Scientist: The target is a putative secreted protein from Streptomyces: MAAATATAASADAPKGGAQIQSCYGSAKNYKAVGDGSTAIWPAGTAWARTTSNCADINIKVNYNRHVKVCYRHGCGDYQYAKAGEWKVIGNNVPNGWEFYLEFSGGNDGTGKVAY

The starting design is an 87-residue minibinder: MEVTIEHEQEKETIVEGGKIKEFIPVEVLVQAKKRLTRINVGAEIDENVSEEEARRKALEKALKKLNKTIKKLRKELGVEDLEIEIR

Computed backbone of the complex, before any changes:
């Protein structure tokens, strides 16, 4: 009985259709260079900025990896992303918000990011 | 090891679920050799927390994370020199 309310909340975008494909179609390849402890993208002190292409910040990592999104006011928790699968790592983020990604572990990381 | 603390940032406003939320951000950058560690934290301003108190809370959060970061970097890299710039 309680499950019906959660299902109804997401039902109007069930196909992940044109909206999600338009979002993923805007994805950019990223390379986060590791420093022996973590890796960050964009490089240095740069910020990425969300756009109207996506409602969320989405990632498709090439290797299994923990990643978190950091904003000016703080970071979310590390989330596990499975290689080859799109994952929402920043939910319902307003357009124009600045962010960067931090990957746990010191190896370089590659994949796609849509925002 | 070079530490930059950006603590006098203007308050930021976000709209979340139709509600206006305000916060004070603090950024700390720690550069040790080729490794850059970014620390970004904030504290919310509301009816119980003034802008000045939010700034103090955000700075306290940032300094706690900075202490942990310095300890980690000294252990991992052996960097002992510390230069702090406050903005």
């Amino acid at each position: 009985m309680a499950a019906a309310t959660a299902t109804a909340a997401s039902a109007d975008a069930p196909k992940g259709g044109a909206q999600i494909q338009s979002c993923y179609g805007s994805a950019k390849n990223y390379k986060a260079v590791g420093d022996g402890s973590t890796a960050i993208w964009p490089a240095g002190t740069a910020w990425a900025r969300t756009t109207s292409n996506c409602a969320d910040i989405n990632i498709k990592v090439n290797y299994n990896r923990h990643v978190k999104v950091c904003y000016r006011h703080g970071c979310g928790d590390y989330q596990y992303a499975k290689a080859g699968e799109w994952k929402v790592i920043g939910n319902n983020v307003p357009n124009g918000w600045e962010f960067y990604l931090e990957f746990s572990g010191g190896n370089d990381g590659t994949g796609k990011v849509a925002y | 090891m070079e530490v930059t603390i950006e603590h006098e940032q203007e308050k930021e406003t976000i709209v979340e679920g139709g509600k206006i939320k305000e916060f004070i951000p603090v950024e700390v950058l720690v550069q040790a050799k080729k490794r850059l560690t970014r620390i970004n934290v904030g504290a919310e301003i509301d009816e119980n927390v003034s802008e000045e108190e939010a700034r103090r809370k955000a700075l306290e959060k940032a300094l706690k994370k900075l202490n942990k970061t310095i300890k980690k970097l000294r252990k991992e890299l052996g960097v002992e020199d510390l230069e702090i710039e406050i903005r």

Where do they meet?

Colleague: The binder's three strands lie against target loops bearing Asp35, Gly44 to Trp47, Arg72 and His73, and against the target's strand residues Ile40, Trp97 and Tyr100. The binder's helix reaches target Ser37. Every structure and effect here comes from a model's prediction of the interface, not from measurement.

Scientist: What happens with asparagine in place of Arg35 and glutamine in place of Arg38, on the binder's third strand?

Colleague: Arg35 forms a salt bridge with target Asp35. Arg38 rests against target Ile40, Thr45 and Tyr100 and hydrogen-bonds to the backbone from Gly44 to Ala46. The predicted loss is large, and the binder cannot be placed reliably. Shorter, neutral side chains probably cannot maintain those interactions.

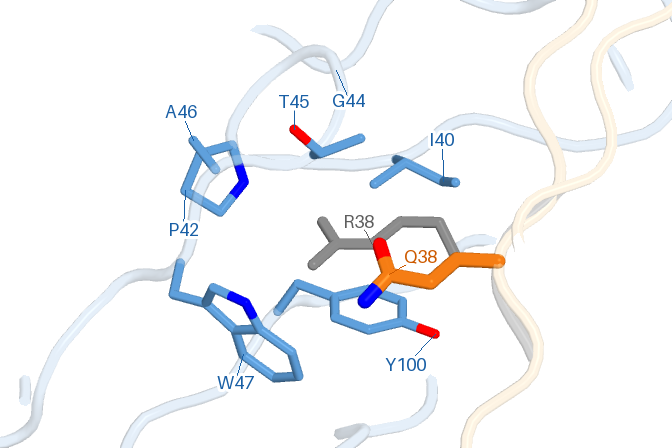
Glutamine in place of Arg38, overlaid on the earlier pose near target Thr45 and Tyr100, with the old side chain gray, the new orange and the target blue. Each close-up shows one of several predicted models, with close polar atoms joined by dashes; the text counts only contacts that most of the models share.

Scientist: And aspartate in place of Glu12, glutamate in place of Arg35 and aspartate in place of Arg38?

Colleague: Glu12, on the first strand, lies against target Arg72, and the arginines hold the loops just described. This mutant scores far below the start, with no dependable arrangement. Acids may repel target Asp35 and cannot donate arginine's hydrogen bonds.

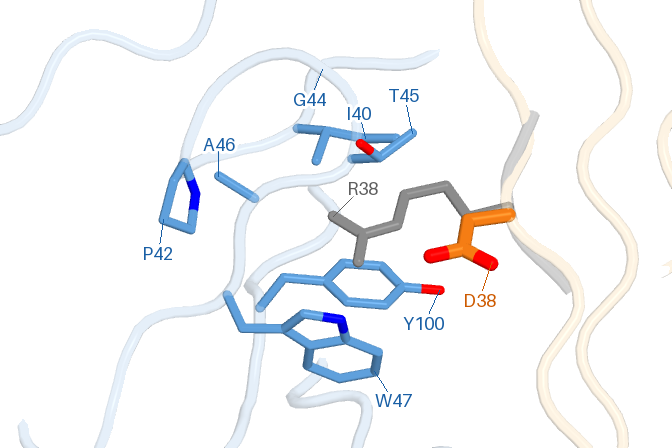
Aspartate in place of Arg38, overlaid on the earlier pose near target Gly44, Thr45 and Ala46.

Scientist: What about phenylalanine in place of Leu29 and serine in place of Asn40?

Colleague: Leu29, on the second strand, touches target Thr45. Asn40, on the third, contacts target Trp47 and Arg72 and hydrogen-bonds to Tyr100. The pair is predicted to destabilize the complex. Phenylalanine keeps the Thr45 contact, but serine only grazes its neighbors and is perhaps too short for that bond.

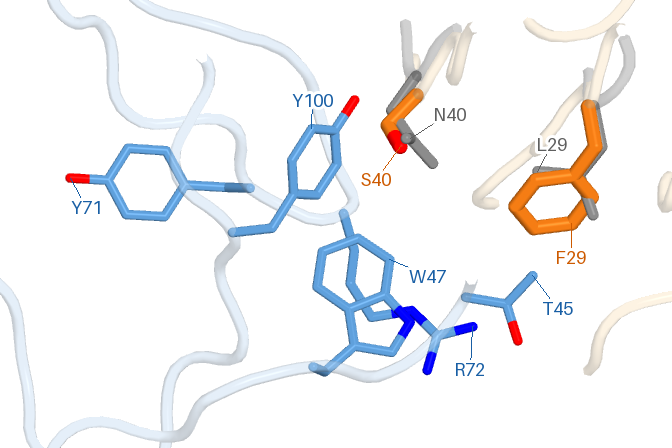
Serine in place of Asn40 and phenylalanine in place of Leu29, with target Thr45, Trp47 and Tyr100.

Scientist: Phenylalanine in place of Val15, leucine in place of Arg35 and glutamine in place of Arg38?

Colleague: Val15 just brushes target Pro94, while the arginines engage target Asp35 and the Gly44 loop. There is a large predicted loss, and placement is uncertain. Losing the arginines again seems the likeliest cause.

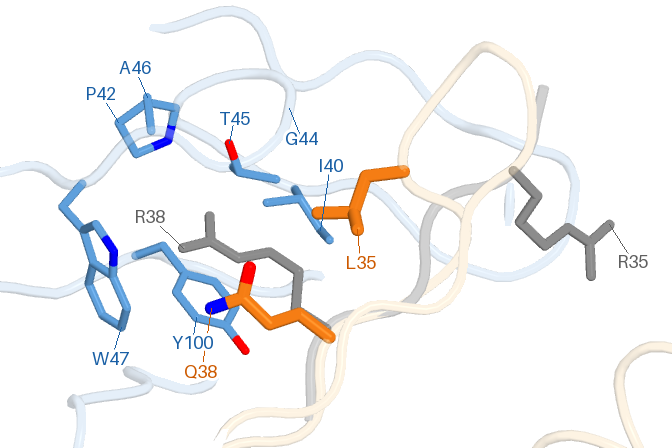
Glutamine in place of Arg38 and leucine in place of Arg35, overlaid on the earlier pose near target Gly44 and Tyr100.

Scientist: Glutamate in place of Arg35, with histidine in place of Asn40?

Colleague: The originals bond to target Asp35 and Tyr100, respectively. The mutant scores below the start, and its contacts are unreliable. Charge repulsion or a poorly fitting ring could be responsible.

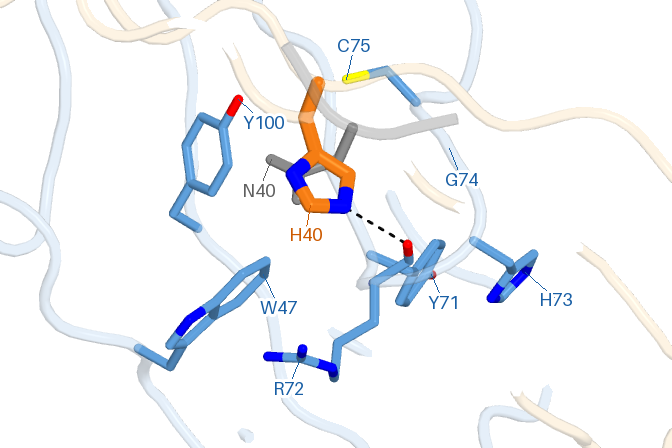
Histidine in place of Asn40, with target Trp47, Arg72 and Tyr100.

Scientist: How about leucine in place of Phe23 and tryptophan in place of Asn40?

Colleague: Phe23, on the second strand, leans on target His73, and Asn40 sits by target Trp47 and Tyr100. This is predicted to destabilize the complex greatly, leaving no clear pose. Tryptophan may be too bulky here, though its effect isn't isolated.

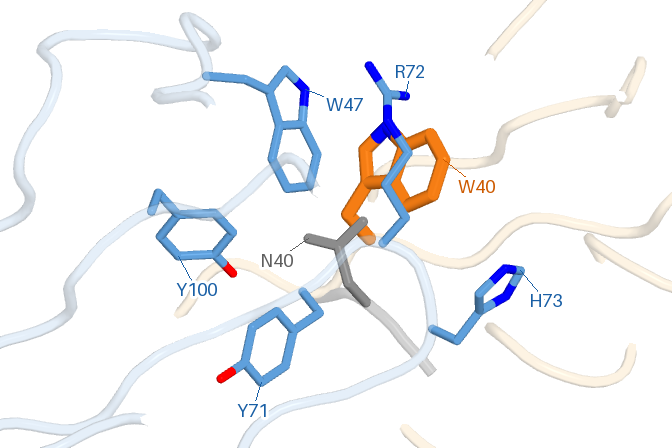
Tryptophan in place of Asn40, with target Trp47 and Tyr100.

Scientist: Asparagine in place of Phe23 and histidine in place of Glu27?

Colleague: Phe23 meets target His73, and Glu27, on the same strand, skims target Trp47. The mutant scores far below the start. Without a trustworthy pose, the cause is unclear.

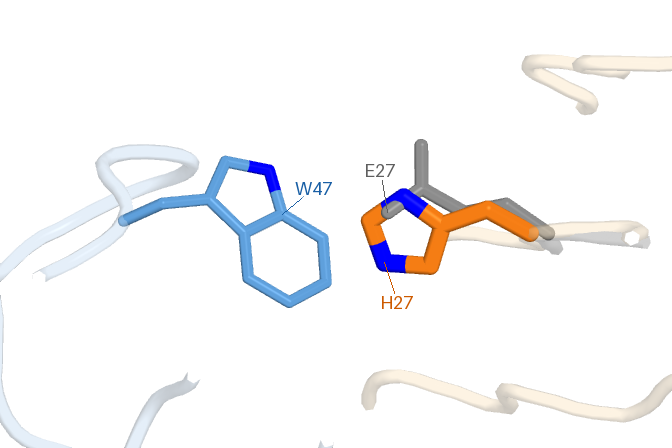
Histidine in place of Glu27, with target Trp47.

Scientist: Methionine in place of Val41 and alanine in place of Glu76?

Colleague: Val41, on the third strand, grazes target Arg72 to Gly74, and the helix's Glu76 grazes target Ser37. The prediction is essentially unchanged, so the start remains the best design so far. Methionine stays peripheral and alanine meets target Gly36. Binder Arg35 gains a hydrogen bond while binder Lys72 loses one, perhaps an even trade.

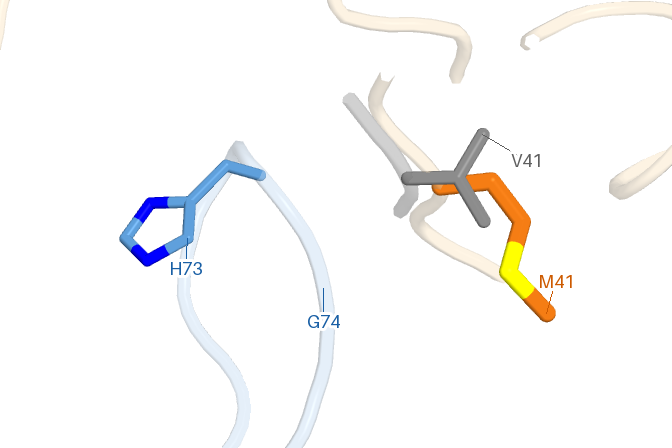
Methionine in place of Val41, with target His73 and Gly74.

Scientist: What of phenylalanine in place of Glu12, leucine in place of Ile14 and glutamate in place of Gly17?

Colleague: On the first strand, Glu12 touches target Arg72 and Ile14 touches target Trp97. Gly17, in a loop, has no steady partner. This is a predicted gain, and all three carry forward. Phe12 and Leu14 keep those partners and both add target His73, though binder Pro25 loses target Arg72. Broader nonpolar cover of His73 may explain it, but no single mutation can be credited.

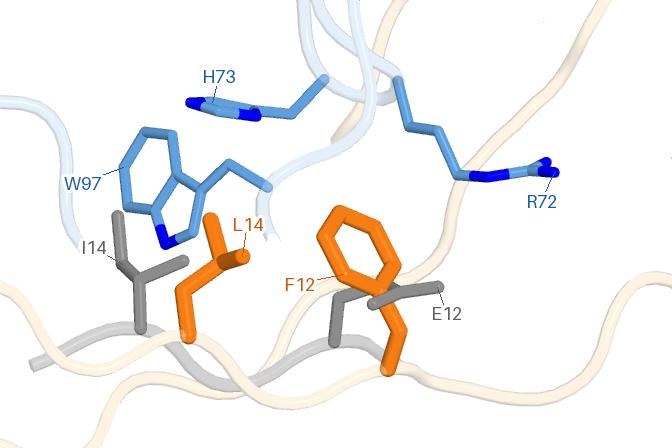
Leucine in place of Ile14 and phenylalanine in place of Glu12, with target Arg72, His73 and Trp97.

Scientist: From there, glutamate in place of Arg35 and leucine in place of Lys72?

Colleague: Arg35 now contacts target Asp35 and Ser37, and the helix's Lys72 just reaches Ser37. The mutant scores far below the best design so far and has no reliable placement. An acid facing target Asp35 is again a suspect.

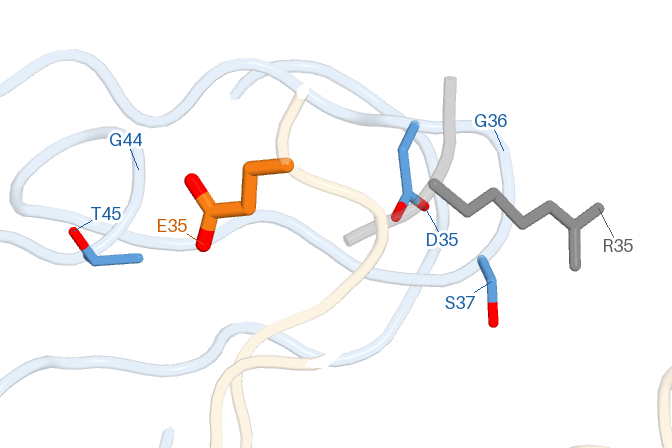
Glutamate in place of Arg35, overlaid on the earlier pose near target Asp35 and Ser37.

Scientist: Valine in place of Leu14 and methionine in place of Arg38?

Colleague: Leu14 spans target His73 and Trp97, and Arg38 bonds to the target's Gly44 loop. The predicted loss is large, with the pose unresolved. Methionine is long but cannot donate those hydrogen bonds, which probably matters, and valine's shorter reach may contribute.

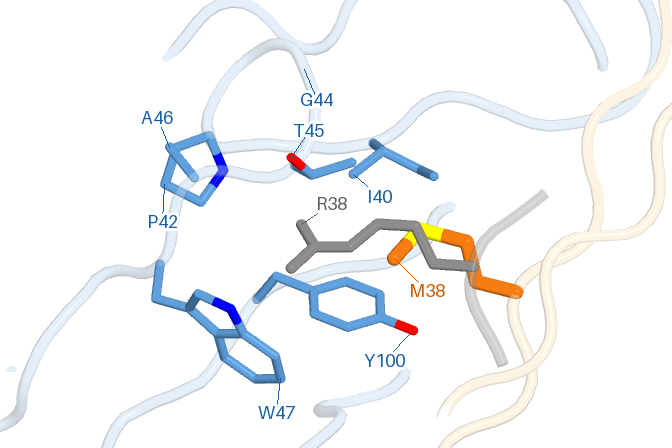
Methionine in place of Arg38, with target Gly44, Thr45 and Ala46.

Scientist: Threonine in place of Phe23 and isoleucine in place of Leu29?

Colleague: The old residues touch target His73 and Thr45, respectively. The pair is predicted to stabilize the complex and is kept. Ile29 retains Thr45, while Thr23 hardly reaches His73. Binder Pro25 regains target Arg72, and binder Asn40 loses target Trp47. The contacts don't explain the gain, although beta-branched residues generally suit strands.

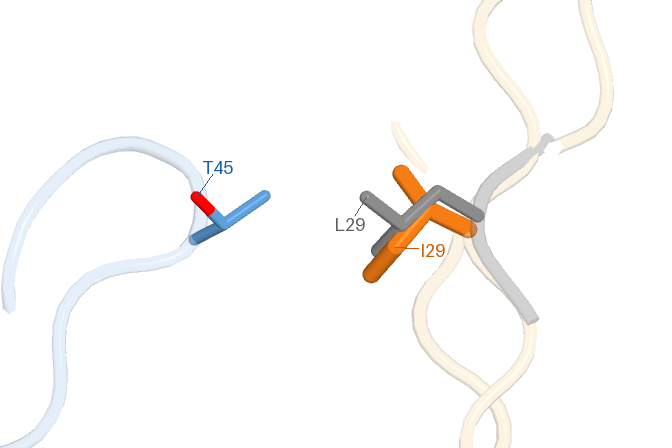
Isoleucine in place of Leu29, with target Thr45.

Scientist: And lysine in place of Val15, with valine in place of Pro25?

Colleague: Val15 now lacks a steady contact, and Pro25, on the second strand, meets target Arg72. This scores above the best design so far and replaces it. Val25 covers target Arg72 and His73, Lys15 brushes target Pro94 and Trp97, and binder Asn40 recovers target Trp47. Replacing proline may regularize the strand, though lysine could also help.

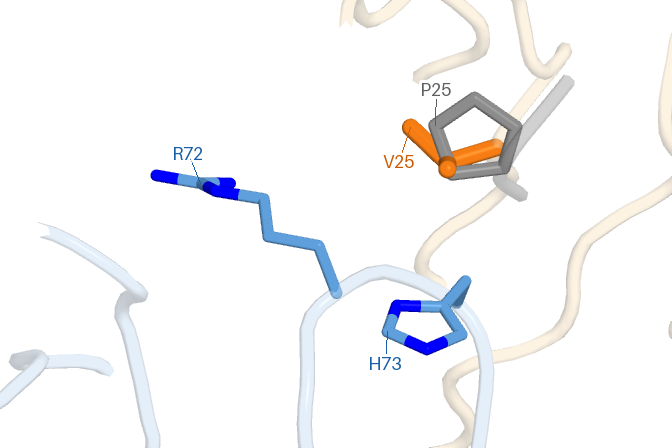
Valine in place of Pro25, with target Arg72 and His73.

Scientist: Arginine in place of Glu10 and glutamate in place of Lys34?

Colleague: Glu10, on the first strand, lightly touches target Arg72, as the loop residue Lys34 does target Asp35. A large loss is predicted. Neither replacement holds a contact. Despite some new contacts elsewhere, binder Leu36 and Arg38 lose hydrogen bonds to target Asp35 and Thr45. Both reversals put like charges near each other, plausibly shifting the interface.

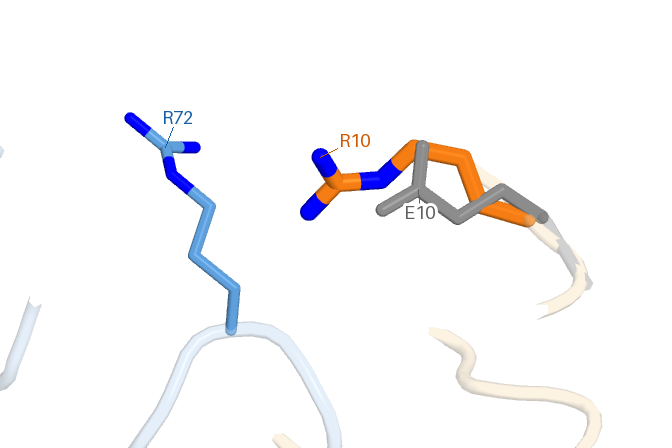
Arginine in place of Glu10 near target Arg72, with the old binder overlaid on the new pose.

Scientist: Aspartate in place of Glu16, phenylalanine in place of Thr23 and lysine in place of Gln31?

Colleague: Glu16, on the first strand, skims target Pro94 and Trp97, Thr23 skims target His73, and Gln31 has no steady partner. The mutant scores about level and isn't kept. Asp16 settles against Trp97 and Phe23 against His73, but binder Asn40 loses its packing with target Tyr100, possibly offsetting them.

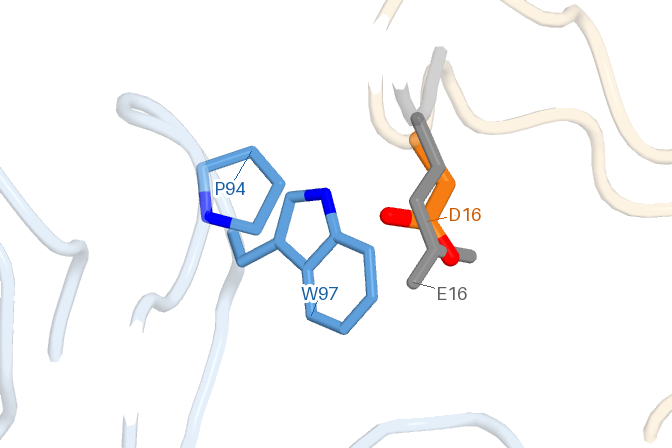
Aspartate in place of Glu16, with target Pro94 and Trp97.

Scientist: What if lysine in place of Thr13 accompanies aspartate in place of Glu16 and phenylalanine in place of Thr23?

Colleague: Thr13, on the first strand, makes no lasting contact, and the other two touch only lightly. The prediction again hardly moves, so nothing carries forward. Lys13 finds no partner, and the same apparent trade recurs.

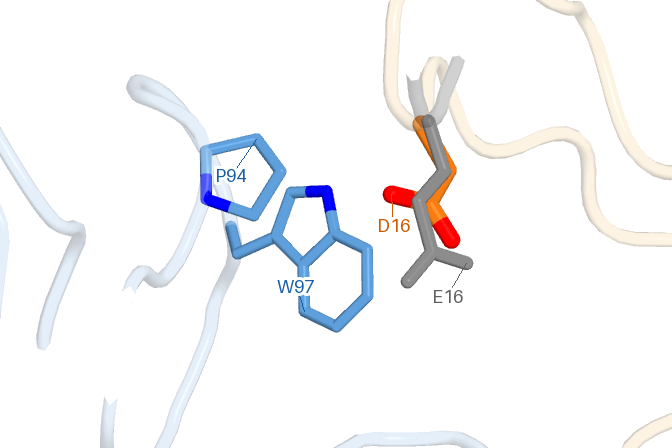
Aspartate in place of Glu16, beside target Pro94 and Trp97.

Scientist: Isoleucine in place of Thr23, asparagine in place of Arg38 and alanine in place of Gly42?

Colleague: Thr23 grazes target His73, Gly42 on the third strand pairs with that residue's backbone, and Arg38 holds the target's Gly44 loop. These are predicted to destabilize the complex severely, with no credible pose. Asparagine probably falls short of the loop, and alanine might crowd the backbone pairing.

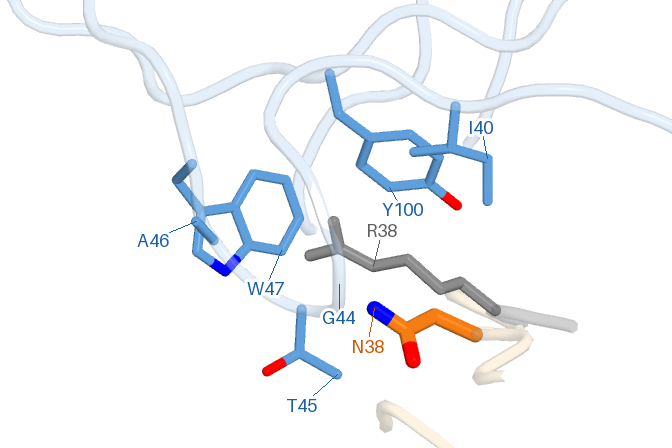
Asparagine in place of Arg38, overlaid on the earlier pose near target Thr45 and Tyr100.

Scientist: Phenylalanine in place of His7 and phenylalanine in place of Thr23?

Colleague: His7, on the first strand, has no steady contact, and Thr23 just reaches target His73. The predicted result is neutral, and neither is kept. Phe7 finds no partner. Phe23 presses on His73 while binder Asn40 again loses packing with target Tyr100, perhaps cancelling any benefit.

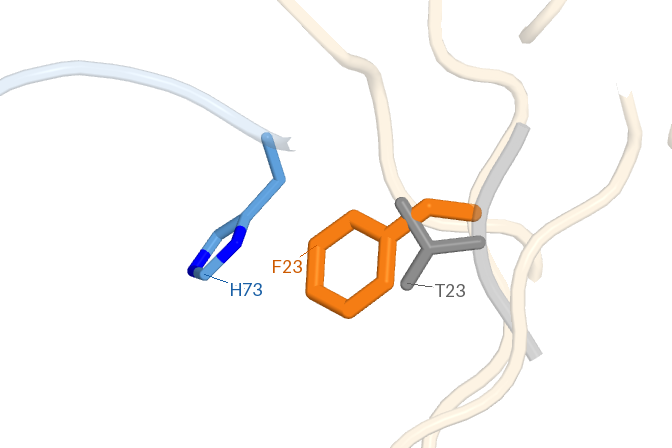
Phenylalanine in place of Thr23, with target His73.

Scientist: Which design is best overall?

Colleague: The one carrying Phe12, Leu14, Lys15, Glu17, Thr23, Val25 and Ile29. It scores far above the start, with a confidently predicted interface: MEVTIEHEQEKFTLKEEGKIKETIVVEVIVQAKKRLTRINVGAEIDENVSEEEARRKALEKALKKLNKTIKKLRKELGVEDLEIEIR

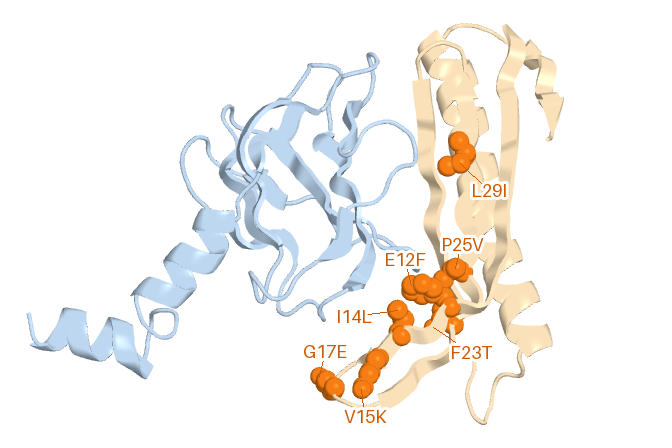
The final complex, with the target pale blue, the binder pale orange and side chains that differ from the start as orange spheres.

Scientist: So what does this target want from a binder?

Colleague: The predictions favor a hydrogen-bonding third strand. Binder Arg38 reaches the backbone of target Gly44 to Ala46, Asn40 bonds to target Tyr100, and Arg35 lies against target Asp35, while Leu36 and Gly42 make backbone bonds to target Asp35 and His73. They also favor nonpolar side chains at binder positions 12, 14 and 25, covering target Arg72, His73 and Trp97, and the beta-branched pair Thr23 and Ile29.

They disfavor like charges near target Asp35 and Arg72, and every mutant that replaces binder Arg35, Arg38 or Asn40 scores lower. Because the mutations always come in groups, each position's role remains an inference.